The target was TmoT, a response regulator protein from Pseudomonas. The sequence used may represent a single domain of it: MFNSAIISVVDDDELILISLDSLLRSYGYTVNTYNSAYAFLESSGPEQTDCLISDIQMPGMCGVQMYEALAARNAHIPTLFITGMPGLPPQFSPRVRKPEGYFSKPFNTDALLACIERALKRRA

Its site comprised a helical surface and neighbouring loops, mixing hydrophobic side chains with serines and charged groups. The starting design was a 79-residue minibinder that met this surface with its first two helices: SEKIRRIAQSFLAYFALKAHGKKISPERRRALKKLIDKVDDNAFSAEEFKKILKILKEEFSDLFPEFDSFVKKVLKKIQ

Modelled complex:
């Protein structure tokens, strides 16, 4: 049986979680949501996820720290970051693959969806 | 139709991103959640979309100050 791609969304803001869940499901994706970086890391998500969408600024462990922790576990998941704050993309350790995208203020969701599709192609 | 649903989902996702990190009372957060849930309803229609846009304009314009111009631009393209 064919399984749809699994998108994980990590953000401490429930409105982000439910809005992206609703949108991505309408495009046929399987969506799992997590309200913290720890919730994602302690789950089966790192092994199941085909593409990760994460906020950067979260209480406790931030999105960059989570991304680097995944790399340290050899869980190399194509990752997109979203944030409501303007600014320069964060710096990553040289041992870590660059994320697939960084969306500080997306003007529409078409760019996010296109980035997800590119990320899924690279994983195949 | 499915096109209108996807447009509404895109608006609400963009709205949530614009509101990210802003202080929102629990009551207002629940109201926004209900609007998002309505888009998933089988009965969702163009009429429901217009009602959602009106609520966002009247009750939540502080979270998205450029909302009116953005909505007019998108609605013009649909026509």
């Amino acid at each position: 049986m064919f399984n749809s791609a699994i998108i994980s969304v990590v953000d401490d803001d429930e409105l982000i979680l439910i809005s992206l869940d609703s949108l991505l499901r309408s495009y046929g994706y399987t969506v799992n949501t997590y309200n913290s970086a720890y919730a994602f890391l302690e789950s089966s998500g790192p092994e199941q996820t085909d593409c990760l969408i994460s906020d950067i600024q979260m209480p406790g462990m931030c999105g960059v720290q989570m991304y680097e922790a995944l790399a340290a576990r050899n869980a190399h998941i194509p990752t997109l970051f979203i944030t409501g704050m303007p600014g320069l993309p964060p710096q990553f350790s040289p041992r870590v693959r660059k994320p697939e995208g960084y969306f500080s203020k997306p003007f529409n969701t078409d760019a996010l969806l296109a980035c997800i599709e590119r990320a899924l192609k690279r994983r195949a | 139709s499915e096109k209108i649903r996807r447009i509404a989902q895109s608006f609400l996702a963009y709205f949530a991103l614009k509101a990210h990190g802003k202080k929102i009372s629990p009551e207002r957060r629940r109201a926004l959640k209900k609007l998002i849930d309505k888009v998933d309803d089988n009965a969702f229609s163009a009429e429901e979309f217009k009602k959602i846009l009106k609520i966002l304009k009247e009750e939540f314009s502080d979270l998205f100050p450029e909302f009116d111009s953005f909505v007019k631009k998108v609605l013009k393209k649909i026509q």

All structures and binding outcomes here were computed by a prediction model, and none was measured experimentally. Each step altered the current lead, meaning the best design up to that point.

Step 1, p.Gln9His in binder helix 1, was predicted to weaken binding. Gln9 had hydrogen-bonded to target Ser22 and Ser26 and rested against target Leu23. The variant could not be placed reliably, so loss of those bonds was only a possible explanation.

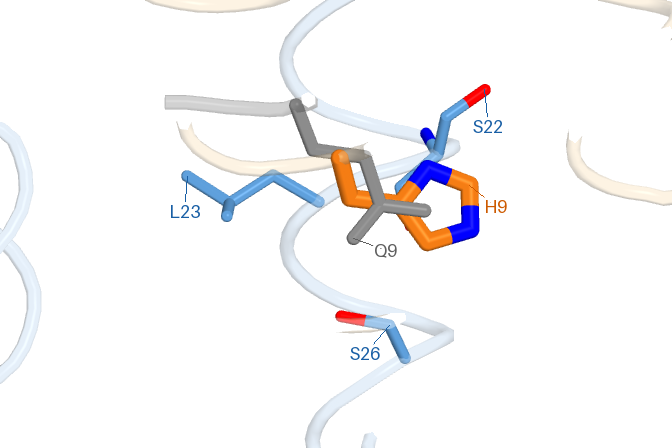
Binder p.Gln9His beside target Ser22, Leu23 and Ser26, with the old side chain gray, the new one orange and target residues blue. Each close-up shows one of several predicted models, with close polar atoms joined by dashes; the description keeps to bonds found in a majority of the models.

Step 2, p.Gln9Trp, also came out behind the starting design in the prediction. Again no dependable binding mode emerged. The bulky indole may have fitted poorly where a flexible amide had reached the target serines.

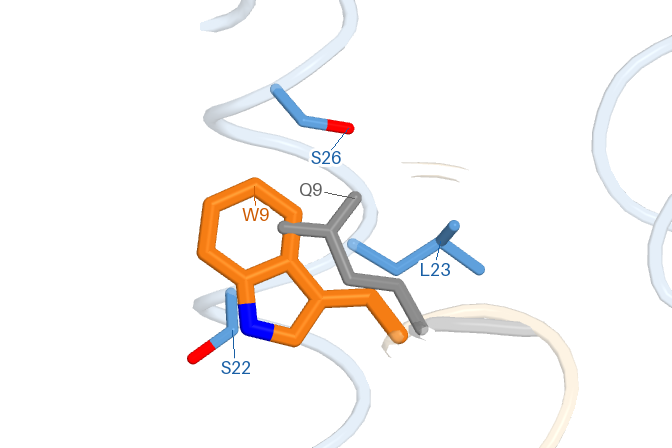
Binder p.Gln9Trp near target Ser22, Leu23 and Ser26.

In step 3, p.Gln9His/p.Leu17Gln was predicted to bind more tightly and became the current lead. His9 lay against target Ser22, Leu23 and Ser26 without the former hydrogen bonds. Further along helix 1, Leu17 had contacted target Ile16, Ile82 and Pro106, whereas Gln17 met target Pro106 and Phe107 and hydrogen-bonded to the latter's backbone. Binder His20 also switched its hydrogen bonding from target Asp55 to Asp13 and Lys105. Since His9 alone had been unfavorable, the gain probably depended on Gln17, whose amide could satisfy a backbone group as leucine could not.

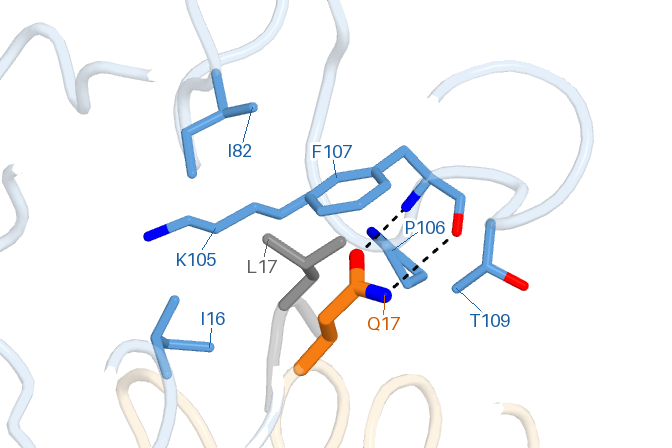
Binder p.Leu17Gln among target Ile16, Ile82, Pro106 and Phe107.

Predicted affinity was far lower after step 4, p.Ser10Tyr/p.Asp40Glu. Binder Ser10 had grazed target Leu23 and Thr109, while Asp40 in helix 2 had hydrogen-bonded to target Ser22. Crowding by tyrosine or a misplaced carboxylate was plausible, but the modelled complex was too uncertain to tell.

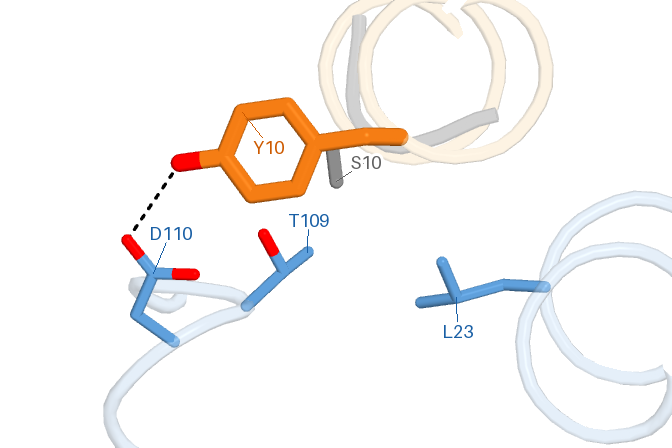
Binder p.Ser10Tyr near target Leu23, Thr109 and Asp110.

Step 5, p.Ala13Phe/p.Arg28Lys, came out ahead in the prediction, and both substitutions were kept. Ala13 in helix 1 had scarcely reached the target, but Phe13 settled against target Ile16, Ser19, Leu20, Leu23 and Phe107. Its ring appeared to fill a hydrophobic hollow, perhaps outweighing the lost hydrogen bond between binder His20 and target Lys105. Binder position 28 had no persistent contact with either side chain.

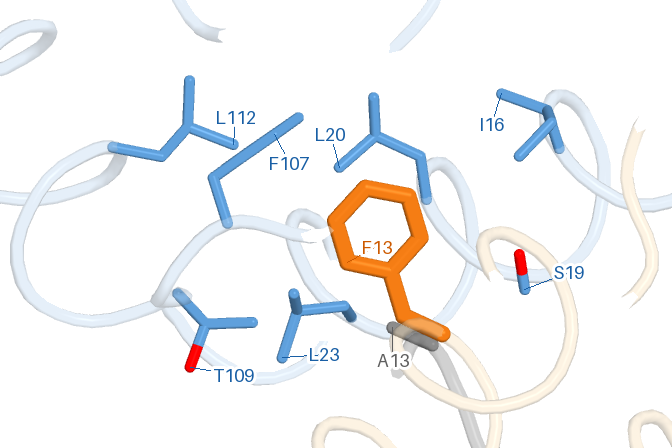
Binder p.Ala13Phe among target Ile16, Ser19, Leu20, Leu23 and Phe107.

Step 6, p.His20Gln/p.Ala46Lys, was predicted to strengthen binding and was carried forward. Late in helix 1, His20 had touched target Asp13 and Lys105 but hydrogen-bonded only to the aspartate. Gln20 bonded to both, consistent with an amide offering a donor to the acid and an acceptor to the amine. Position 46 in binder helix 3 stayed off the interface, making Gln20 the likelier contributor, although it was not tested alone.

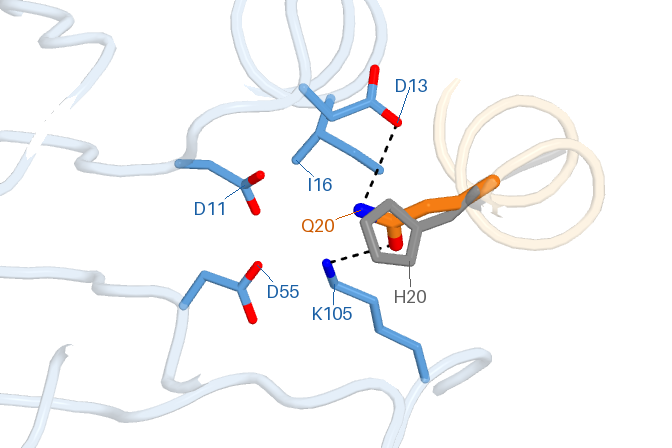
Binder p.His20Gln near target Asp13, Asp55 and Lys105.

With p.Glu2Asp/p.Phe13Asn, step 7 fell far behind in the prediction. Asn13 hydrogen-bonded to target Ser19 but gave up the ring's contacts with target Ile16, Leu20, Leu23 and Phe107. Binder position 2 lost only a glancing contact with target Ser26. A new hydrogen bond seemed poor compensation for vacating a nonpolar hollow.

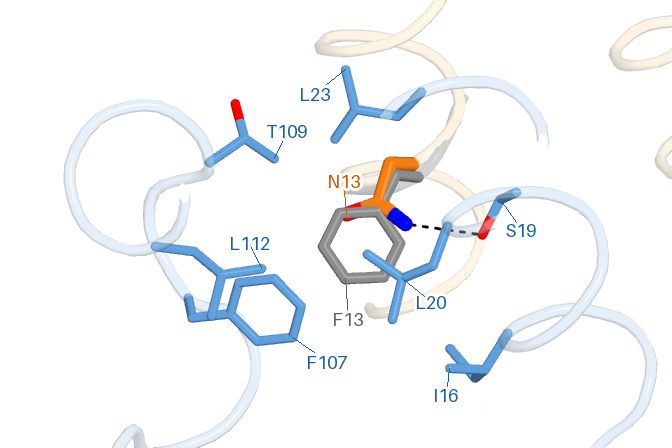
Binder p.Phe13Asn among target Ser19, Leu20, Leu23, Phe107 and Thr109.

Step 8, p.Lys22Tyr, left predicted affinity about the same and was not adopted. Neither side chain at this end of helix 1 engaged the target consistently, which probably explained why trading a charge for a ring mattered so little.

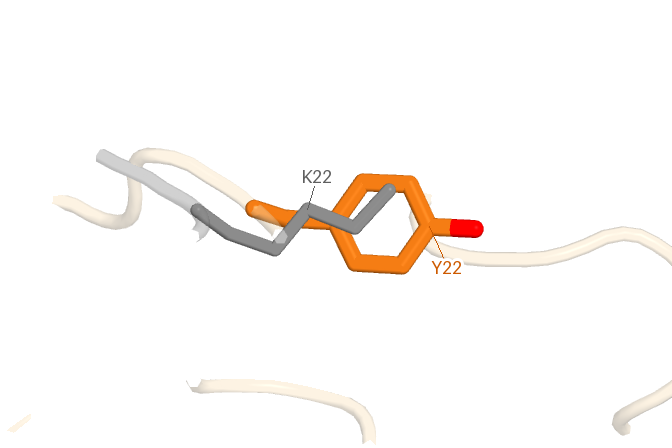
Binder p.Lys22Tyr, with no target residue near enough to draw.

The step 9 variant, p.Tyr14Leu/p.Gln17Asp, was predicted to bind far more weakly. Binder Tyr14 had leaned on target Pro106, and Gln17 had followed the target loop from Lys105 to Phe107. No trustworthy arrangement was found for the variant. Aspartate may have been too short for the backbone hydrogen bond and costly to bury, though losing the tyrosine ring could also have mattered.

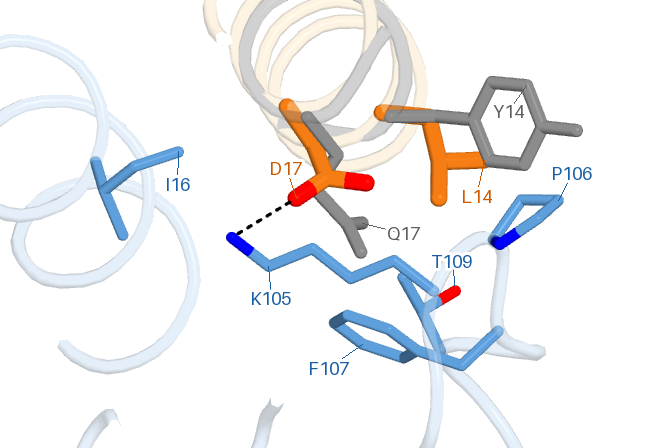
Binder p.Tyr14Leu/p.Gln17Asp beside target Lys105, Pro106 and Phe107.

Step 10, p.Ser10Gly/p.Lys34Glu, came out level in the prediction, so the current lead stood. Ser10 had rested on target Thr109, which glycine only brushed, and binder Gln17 lost contact with target Lys105. The charge reversal in helix 2 occurred outside the interface. The serine side chain therefore seemed dispensable.

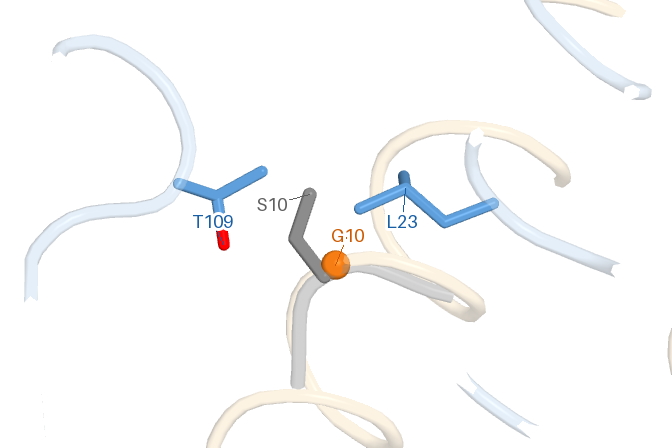
Binder p.Ser10Gly near target Leu23 and Thr109.

Predicted affinity was lower in step 11, p.Phe13Trp/p.Leu32Glu. Trp13 retained most of phenylalanine's partners and reached target Asn108 and Leu112, but binder Gln17 no longer packed against target Phe107, and binder Gln20 lost its hydrogen bond to target Asp13. The larger ring may have shifted helix 1. Alternatively, the cost may have come from Glu32 in helix 2, which set a charge against target Leu15 where leucine had been.

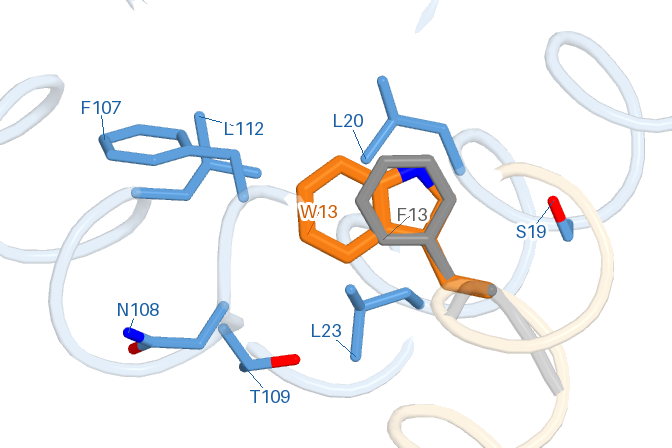
Binder p.Phe13Trp among target Leu20, Leu23, Phe107, Asn108 and Leu112.

Step 12, p.Ala16Asp/p.Ile36Thr, was predicted to weaken binding greatly. Binder Ala16 had sat against target Leu15, and binder Ile36 against target Ile18 and Ser19. The variant's placement was unreliable, but both substitutions added polarity opposite a largely hydrophobic surface, a likely mismatch.

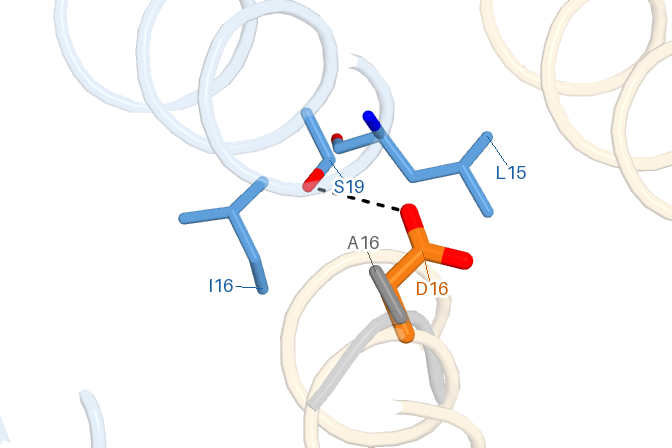
Binder p.Ala16Asp near target Leu15, Ile16 and Ser19.

In step 13, p.Glu2Lys/p.Leu12Arg came out far behind in the prediction. Lys2 made no lasting contact. Arg12 in helix 1 pressed on target Ser19, which leucine had hardly reached, while binder Ile36 lost its contacts with target Ile18 and Ser19. The long, charged side chain may have pushed helix 2 away from that patch.

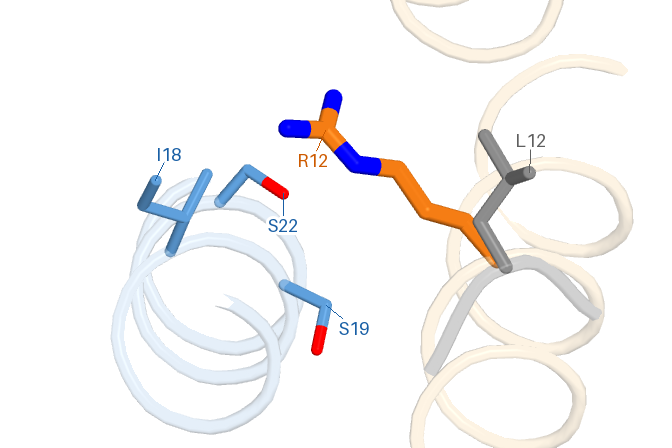
Binder p.Leu12Arg beside target Ile18, Ser19 and Ser22.

Step 14, the reversion p.Phe13Ala, gave a much lower predicted affinity. The methyl group merely skimmed target Ser19, Leu23 and Thr109, and binder Arg6 stopped packing against target Ser26. This single substitution isolated the value of Phe13 and supported the idea that filling the hollow had driven the gain in step 5.

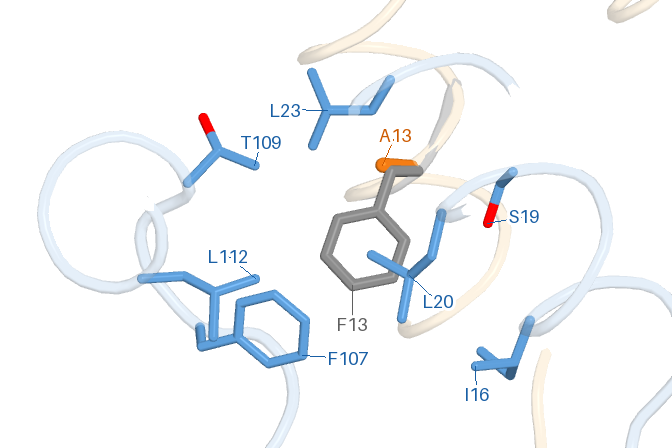
Binder p.Phe13Ala among target Ser19, Leu20, Leu23 and Phe107.

For step 15, p.Ala16Gly/p.Lys33Met, the prediction was weaker binding. Gly16 loosened the contact with target Leu15 and may have destabilized helix 1. In helix 2, Met33 touched target Glu14 and Leu15 but lacked lysine's salt bridge to Glu14 and its contact with target Ile18. Either substitution could have been responsible.

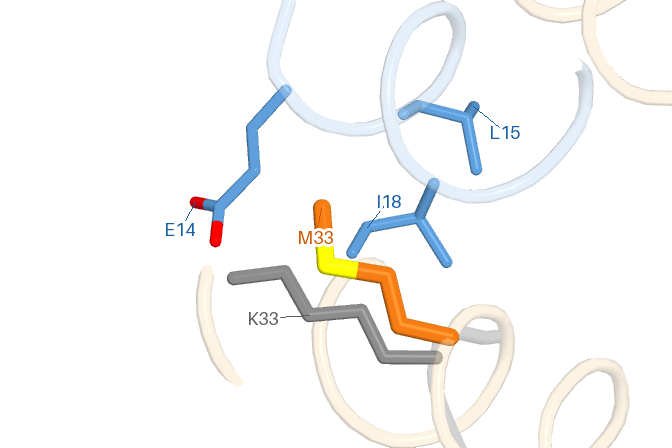
Binder p.Lys33Met near target Glu14, Leu15 and Ile18.

Step 16, p.Gln17Leu/p.Arg29Lys, came out behind in the prediction. Leu17 contacted target Ile16 and Phe107 but could not supply the backbone hydrogen bond. Arg29 in helix 2 had formed a salt bridge with target Asp13 and lain against target Leu15, and lysine maintained neither despite its equal charge. Both losses were plausible causes.

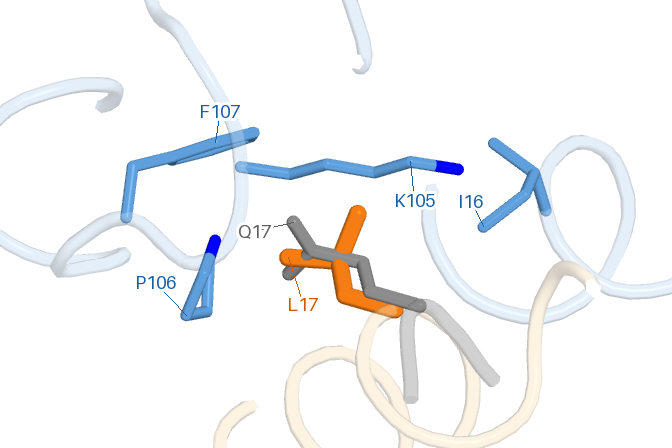
Binder p.Gln17Leu beside target Ile16, Lys105, Pro106 and Phe107.

Step 17, p.Ser10Ala/p.Glu47Lys, made essentially no difference to predicted binding and was not kept. Alanine rested on target Thr109 as serine had, and position 47 in binder helix 3 remained clear of the target. Together with step 10, this suggested that a small residue sufficed at binder position 10, with or without a hydroxyl.

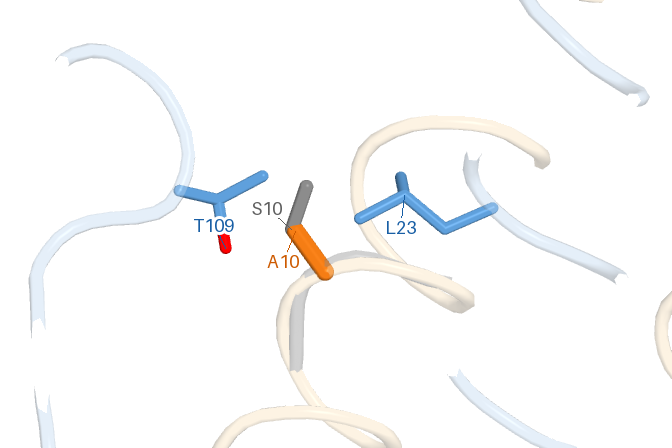
Binder p.Ser10Ala near target Leu23 and Thr109.

In step 18, p.Gly21Leu was predicted to bind more tightly and became the current lead. Glycine had offered no stable contact, whereas Leu21 reached from the end of helix 1 to target Gly84, Lys105 and Pro106. Target Ile16 now touched binder Gln20 instead of Phe13, and binder Lys33 lost its salt bridge with target Glu14. The added nonpolar packing against the loops apparently outweighed that loss.

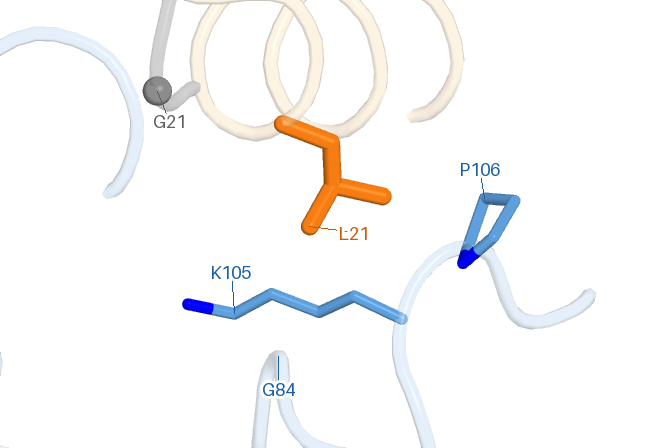
Binder p.Gly21Leu beside target Gly84, Lys105 and Pro106.

That design was the best overall, with a confidently modelled interface and a predicted affinity far higher than at the start. It carried p.Gln9His/p.Ala13Phe/p.Leu17Gln/p.His20Gln/p.Gly21Leu/p.Arg28Lys/p.Ala46Lys, giving the sequence: SEKIRRIAHSFLFYFAQKAQLKKISPEKRRALKKLIDKVDDNAFSKEEFKKILKILKEEFSDLFPEFDSFVKKVLKKIQ

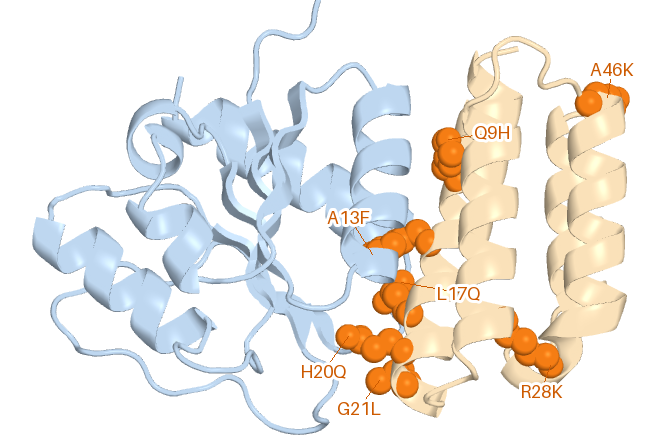
The final complex, with the target pale blue, the binder pale orange and side chains differing from the start as orange spheres.

The predictions favored an interface carried mainly by binder helix 1. Position 13 suited phenylalanine, seated among target Leu20, Leu23 and Phe107. Positions 17 and 20 suited glutamines, the former bonding to the backbone of target Phe107 and the latter bridging target Asp13 and Lys105, while leucine at binder position 21 covered the adjoining loops. Small residues served at binder position 10 and alanine at 16, and His9 was favored only alongside Gln17. In helix 2, the favored designs retained hydrophobic Leu32 and Ile36, with Arg29 facing target Asp13 and Asp40 facing target Ser22.

The predictions argued directly against alanine at binder position 13 and tryptophan at 9. Less certainly, because the substitutions came in pairs, they disfavored a polar or oversized residue at 13, bulk at 10, and new charges at 12, 16, 17 or 32.